Stepwise changes to a minibinder against prefoldin subunit beta

The starting design was a 66-residue minibinder modelled with its second strand paired along a strand of the target, prefoldin subunit beta from Candidatus Micrarchaeota. Nothing here was measured in a lab: every structure and outcome was computed.

Target sequence: MKPDPELERSLVEYQNAERQLQSIVLQKHQLQLQLNEISLAEEELKKSKGDVFKSIGSVMVKTTKEDADKDLKERQDLAKIRSSTLEKQEEKLRTHLSTLQKKLEDKMKGYKMGGGAGESGIQ

Starting binder: SSPVEELRKRLRALNPELLAKIKKARVVPEEDGDWDFLVIAGGLTDEDVKEMARIVEEIKEAQRAQ

Binder Phe37, Val39 and Ala41 made backbone hydrogen bonds with target Ser55, Phe53 and Asp51, respectively. The binder's first strand lay against the target's helices, with binder Arg26 at target Glu44 and binder Val28 on target Leu72 and Arg75. Its third helix covered a hydrophobic patch formed by target Phe53, Val59 and Met60.

Every change below was made to the binder, and each step was compared with the best design at that point, called the template.

Step 1. E30M replaced a first-strand glutamate that only grazed target Arg75. Given this change, the binder was predicted to bind about as well as before, so the template stayed. Methionine also just brushed target Arg75, which suggests that this marginal contact offered little to gain or lose.

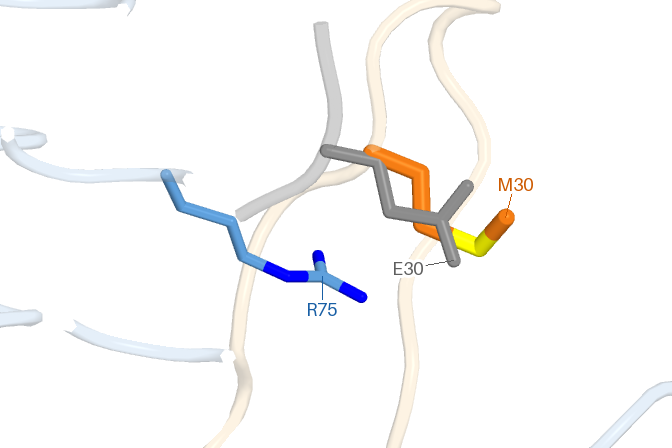
E30M beside target Arg75, with the old side chain in gray, the new one in orange and the target in blue. Only one of the repeated predictions is pictured each time, with dashes for its possible hydrogen bonds; the text counts only contacts that most of the models share.

Step 2. L38K changed a second-strand leucine that rested against target Val52. Carrying it, the design was predicted to be a far weaker binder than the template, and it was dropped. The variant could not be placed reliably on the target. Presumably lysine gave up the leucine's hydrophobic fit without finding a compensating interaction.

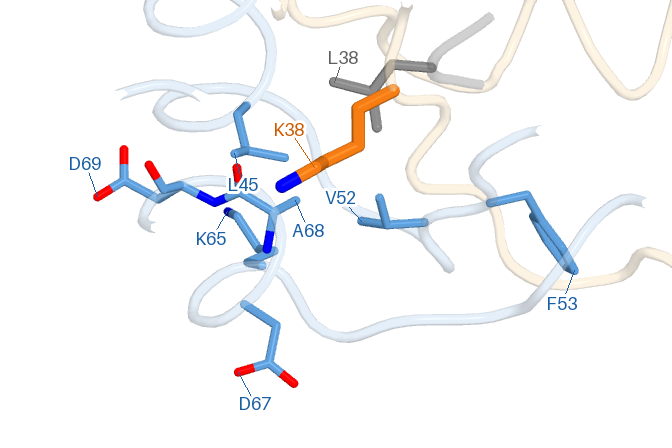
L38K laid onto the earlier design's pose, with target residues including Leu45, Val52, Phe53 and Ala68.

Step 3. L38G removed the side chain of that same leucine beside target Val52. The computed binding outlook was strongly negative, and the template was kept. Again no dependable binding arrangement emerged. Glycine offers nothing to pack with and makes strands more flexible, either of which could have undermined the pairing.

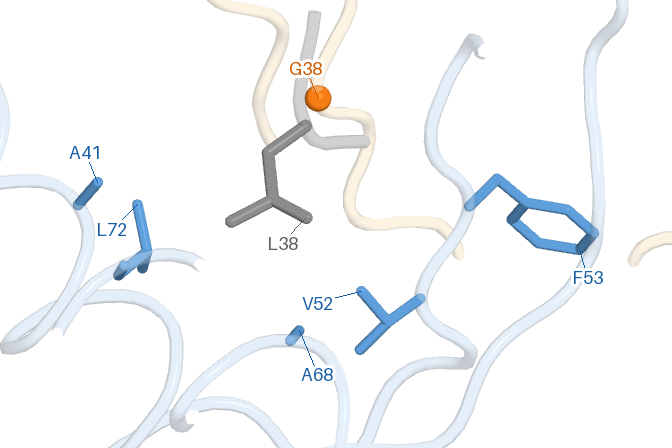
L38G with target Ala41, Val52, Phe53, Ala68 and Leu72.

Step 4. V39I/M52L altered two residues that touched target Met60: binder Val39, which also paired with the backbone of target Phe53, and binder Met52 in the third helix. With both in place, the binder roughly matched the template in predicted binding, and neither was retained. The new residues made the same contacts, as one might expect from conservative hydrophobic swaps.

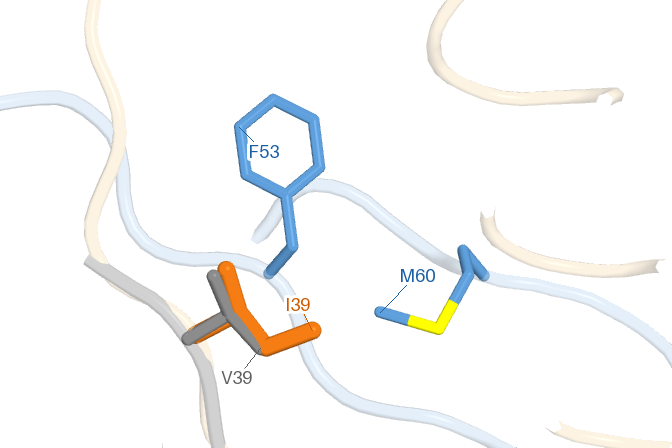
V39I with target Phe53 and Met60.

Step 5. R26K/V27N changed neighbours in the first strand. Binder Arg26 had lain across target Leu40, Ala41 and Glu44, forming a salt bridge with the last, while binder Val27 skimmed target Glu37. The pair greatly weakened predicted binding and was discarded. No trustworthy pose remained to inspect. Lysine keeps the charge but lacks arginine's broad guanidinium group, and asparagine suits strands less well than valine, so either could have been responsible.

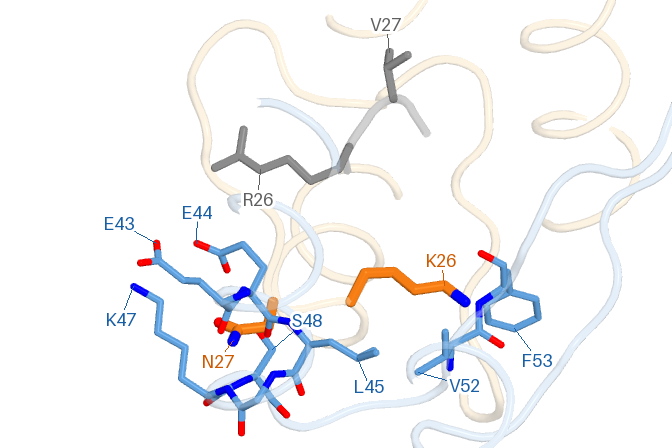
R26K/V27N laid onto the earlier design's pose, with target residues including Glu44, Leu45, Ser48 and Val52.

Step 6. V39W/A41N changed the second-strand residues paired with target Phe53 and Asp51; the valine also touched target Met60. Given these changes, the binder was expected to bind far worse, so the template stood. Its position on the target became uncertain. Tryptophan may have crowded the paired strands, or asparagine may have disturbed their end, but the two were not tested apart.

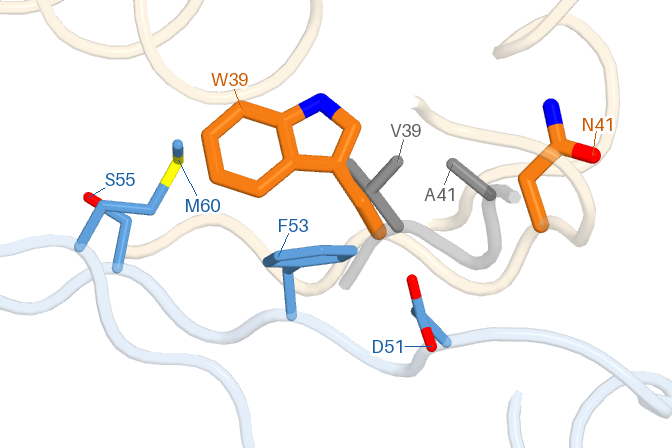
V39W/A41N with target Asp51, Phe53, Ser55 and Met60.

Step 7. F37L/G42D replaced a second-strand phenylalanine whose backbone bonded to target Ser55, and a loop glycine with no lasting target contact. Carrying both, the design was predicted to be a stronger binder and became the template. Binder Leu37 kept the bonds to target Ser55, and binder Asp42 gained a hydrogen bond to the backbone of target Asp51, although this brought two negative charges close. The extra bond or an easier fit for leucine may have helped.

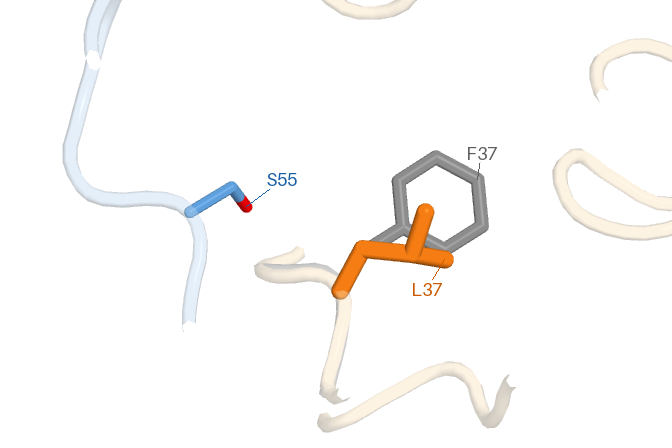
F37L with target Ser55.

Step 8. V28I added a carbon to the first-strand valine lying against target Leu72 and Arg75. The predicted binding outlook was positive, and the change was carried forward. Isoleucine kept both partners. Binder Arg26 gained a salt bridge with target Glu37, and the backbone hydrogen bond of binder Pro29 moved from target Arg75 to Gln34. The larger side chain probably filled the space against the helices better and adjusted how the strand sat.

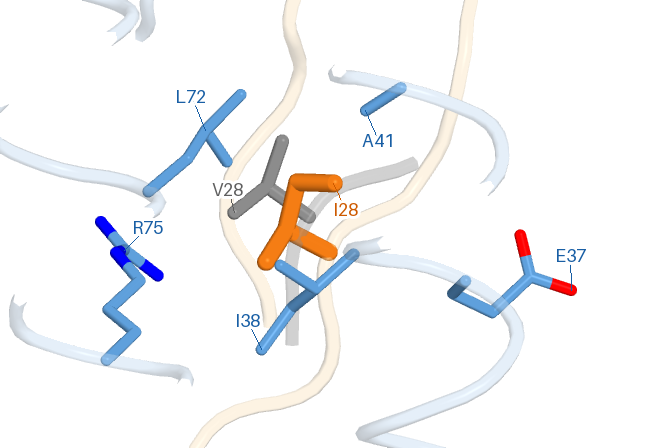
V28I with target Glu37, Ile38, Ala41, Leu72 and Arg75.

Step 9. I28T/W35L changed the isoleucine on target Leu72 and Arg75, along with a second-strand tryptophan that had no consistent target partner. With these in place, the binder underperformed the template in predicted binding and was set aside. Binder Thr28 still touched target Leu72 and hydrogen-bonded to target Arg75, while the backbone of binder Leu35 bonded to target Ser55. The added bonds apparently did not repay the loss of hydrophobic bulk at one or both positions.

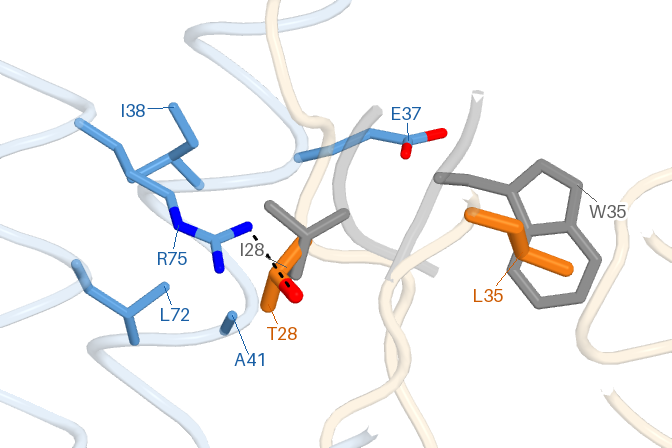
I28T/W35L with target Glu37, Ile38, Ala41, Leu72 and Arg75.

Step 10. I28K/L37F put lysine in place of the isoleucine against target Leu72 and Arg75, and restored phenylalanine opposite target Ser55. The pair sharply weakened modelled binding and was rejected. Binder Lys28 instead formed a salt bridge with target Asp71, while the bridges from binder Arg26 to target Glu37 and binder Asp36 to target Arg75 disappeared. Binder Phe37 kept the backbone bonds. Lost packing against the helices is a plausible cause, though phenylalanine may have contributed.

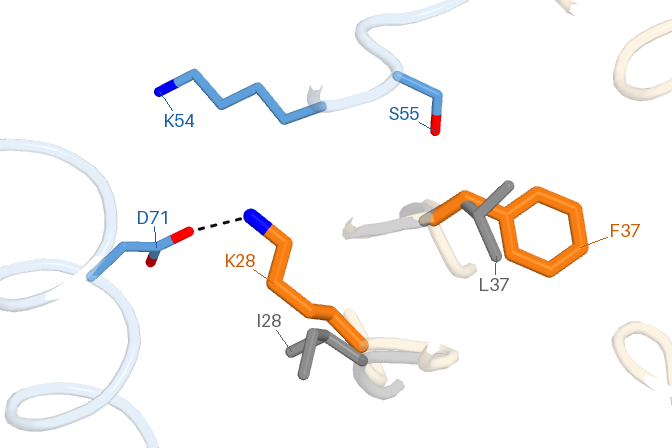
I28K/L37F, with the old binder laid onto the new pose, beside target Lys54, Ser55 and Asp71.

Step 11. K24I replaced a first-strand lysine that leaned on target Glu44 and formed a salt bridge with it. Given isoleucine, the binder was predicted to bind much the same, so the template stayed. Contact with target Glu44 survived without the charge pair, and binder Ile40 picked up target Leu45. The bridge seemed dispensable, or else was offset by that packing.

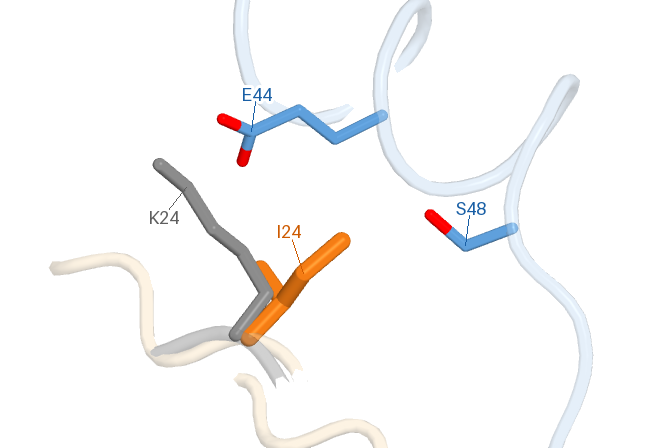
K24I with target Glu44 and Ser48.

Step 12. V39I/L44W enlarged the strand valine at target Phe53 and Met60, and a loop leucine that sat on target Phe53. Carrying both, the binder was predicted to be about equal to the template, which was kept. Binder Ile39 preserved the valine's contacts, and binder Trp44 reached both target Phe53 and Met60. However, binder Ala53 came away from target Val59 and Met60, so gains and losses may have cancelled.

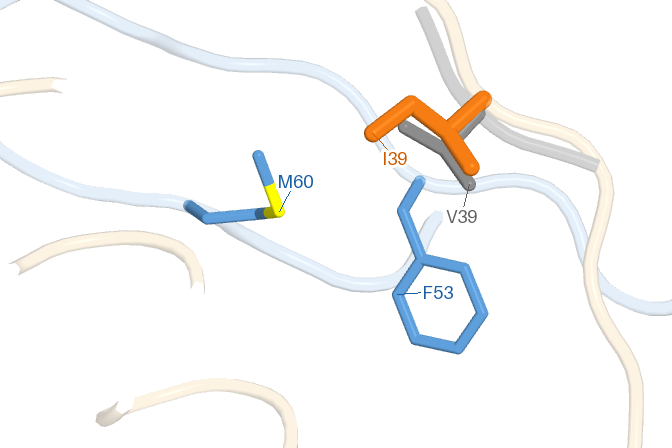
The V39I change alongside target Phe53 and Met60.

Step 13. L38R/I40V changed two second-strand residues. In this template, binder Leu38 made only glancing contacts around target Val52, Lys54 and Leu72, and binder Ile40 rested on target Ser48 and Gly50. The computed binding outlook was neutral, and the pair was not adopted. Valine kept the isoleucine's partners. Binder Arg38 lay against target Lys54 and Leu72 and formed a salt bridge with target Asp71. Those contacts may have compensated for losing leucine and for placing a positive charge near target Lys54 and Arg75.

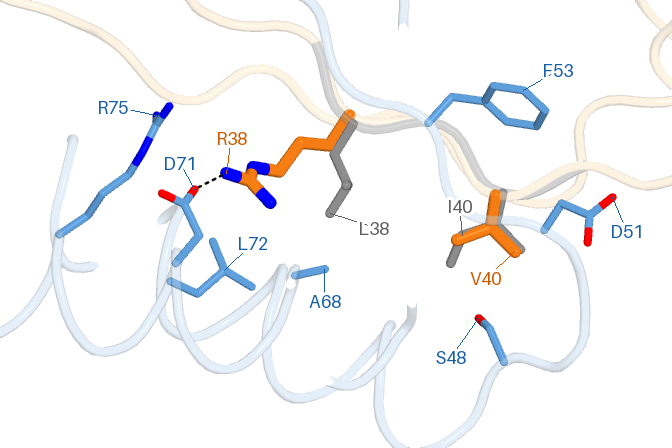
L38R/I40V with target residues including Ser48, Asp71, Leu72 and Arg75.

Step 14. K23E/V27R changed a first-strand lysine hydrogen-bonded to the backbone of target Lys49, and the valine that lightly touched target Glu37. With both in place, modelled binding was level with the template, so neither was kept. Binder Glu23 bonded to the backbone of target Lys49 and Gly50. Binder Arg27 formed a salt bridge with target Glu37 while binder Arg26 lost its own, which looked like an exchange of partners with no net benefit.

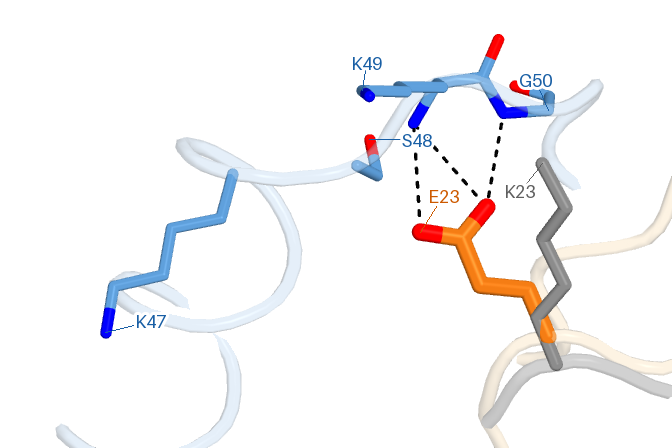
K23E with target Lys47, Ser48, Lys49 and Gly50.

Step 15. E31R/M52Y replaced a loop glutamate that formed a salt bridge with target Arg82, and the helix methionine on target Met60. The pair weakened predicted binding and was dropped. Binder Arg31 now faced the like charge of target Arg82. Binder Tyr52 kept target Met60 and hydrogen-bonded to target Ser55, while binder Leu37 lost a bond to that serine. Charge repulsion and competition for the serine were both reasonable suspects.

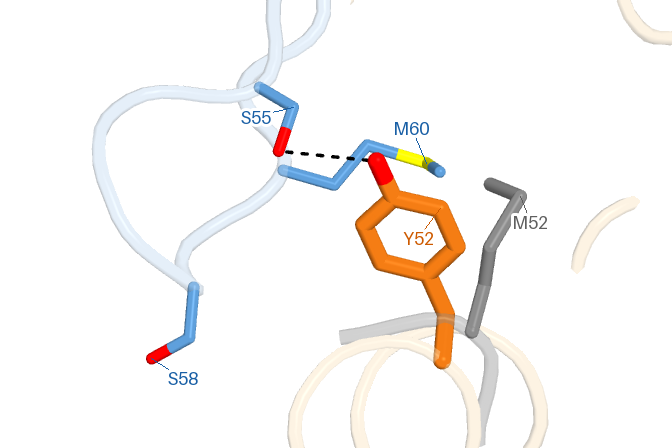
M52Y with target Ser55, Ser58 and Met60.

Step 16. D36Q/M52L changed the second-strand aspartate that formed a salt bridge with target Arg75, and again the methionine on target Met60. Given this pair, the binder was predicted to bind better, and it became the template. Binder Gln36 lay against target Lys54 and hydrogen-bonded to target Arg75 and the backbone of target Ser55. Binder Leu52 scarcely reached target Met60, which now met binder Leu37 in place of Val39. Glutamine's longer, neutral side chain may suit a site between two positive residues. M52L had been part of a neutral pair in step 4, but D36Q was never tested alone.

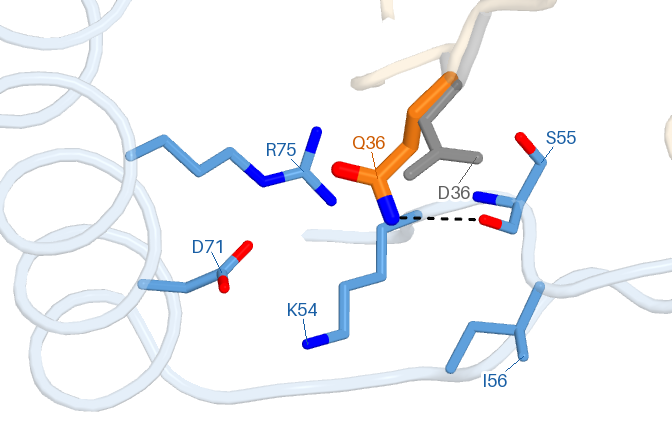
D36Q with target Lys54, Ser55, Ile56, Asp71 and Arg75.

Step 17. R26Y/V49W introduced two aromatic residues. Binder Arg26 had bridged target Glu37 and Glu44 while lying over target Leu40 and Ala41, and binder Val49 in the third helix had touched target Phe53 and Met60. Carrying the pair, the design was predicted to be a far weaker binder and was discarded. Binder Tyr26 retained only target Ala41, and binder Trp49 only target Met60. Losing the salt bridges probably hurt, and tryptophan may also have been too bulky.

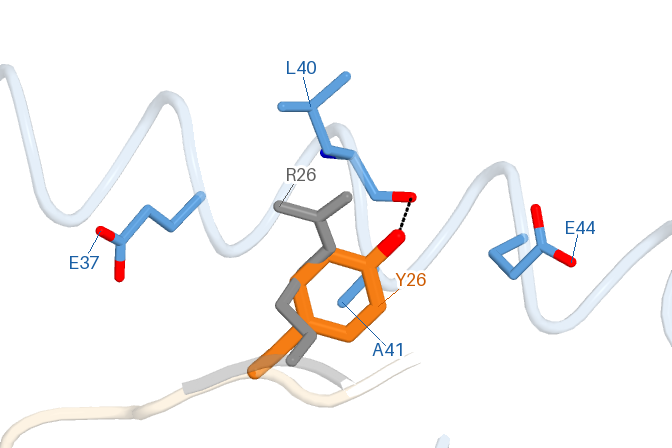
R26Y with target Glu37, Leu40, Ala41 and Glu44.

Step 18. L37V shortened the strand leucine that bonded through its backbone to target Ser55 and touched target Met60. The predicted binding outlook was negative, so leucine stayed. Valine preserved the backbone bonds but no longer reached target Met60, which returned to binder Val39. Binder Gln36 also lost target Lys54 and Arg75. Although valine favors strands, leucine's reach apparently mattered more here.

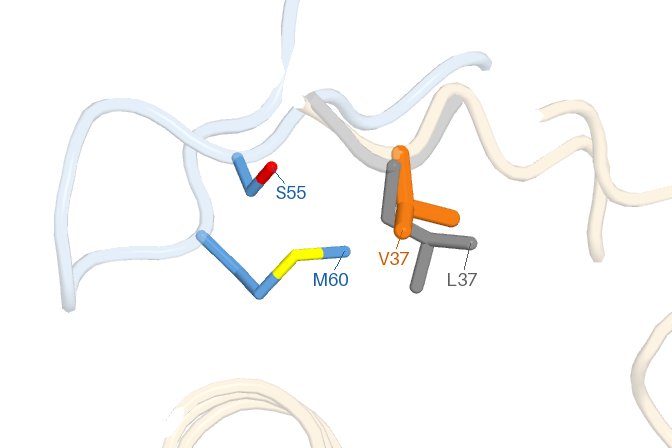
L37V with target Ser55 and Met60.

The best design overall came from step 16. It carried V28I/D36Q/F37L/G42D/M52L and was predicted to bind far better than the start, with a confidently modelled interface.

Final binder: SSPVEELRKRLRALNPELLAKIKKARVIPEEDGDWQLLVIADGLTDEDVKELARIVEEIKEAQRAQ

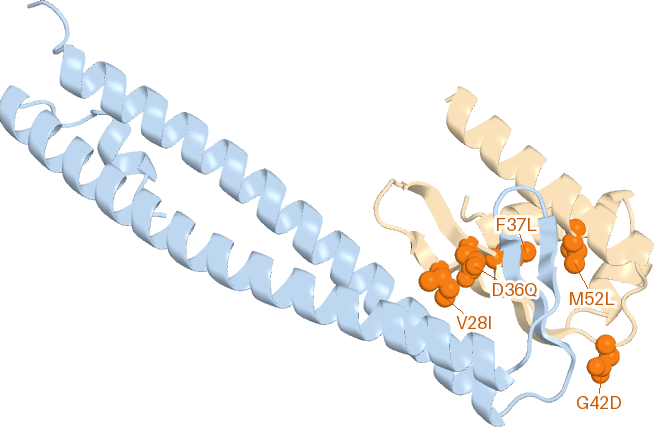
The whole final complex, with the target in pale blue, the binder in pale orange and side chains that differ from the start as orange spheres.

The predictions favored a binder that paired with target Asp51, Phe53 and Ser55 through the backbone of its positions 41, 39 and 37, with moderately sized hydrophobic side chains on either side. Isoleucine beat valine at binder position 28, against the target's helices, and leucine beat valine at position 37, beside target Met60. Binder Leu44, Val49 and Ala53 covered the patch around target Phe53, Val59 and Met60. For polar contacts, the favored design had arginine at binder position 26 between target Glu37 and Glu44, glutamine at 36 between target Lys54 and Arg75, and glutamate at 31 facing target Arg82.

Binder positions 24 and 30 each tolerated a hydrophobic replacement. The predictions argued against lysine or glycine at binder position 38, although arginine was accommodated alongside I40V in a later template. Paired changes suggested, less certainly, avoiding a polar or charged residue at binder position 28, replacement of its Arg26, a positive charge at 31, and tryptophan at 39 or 49.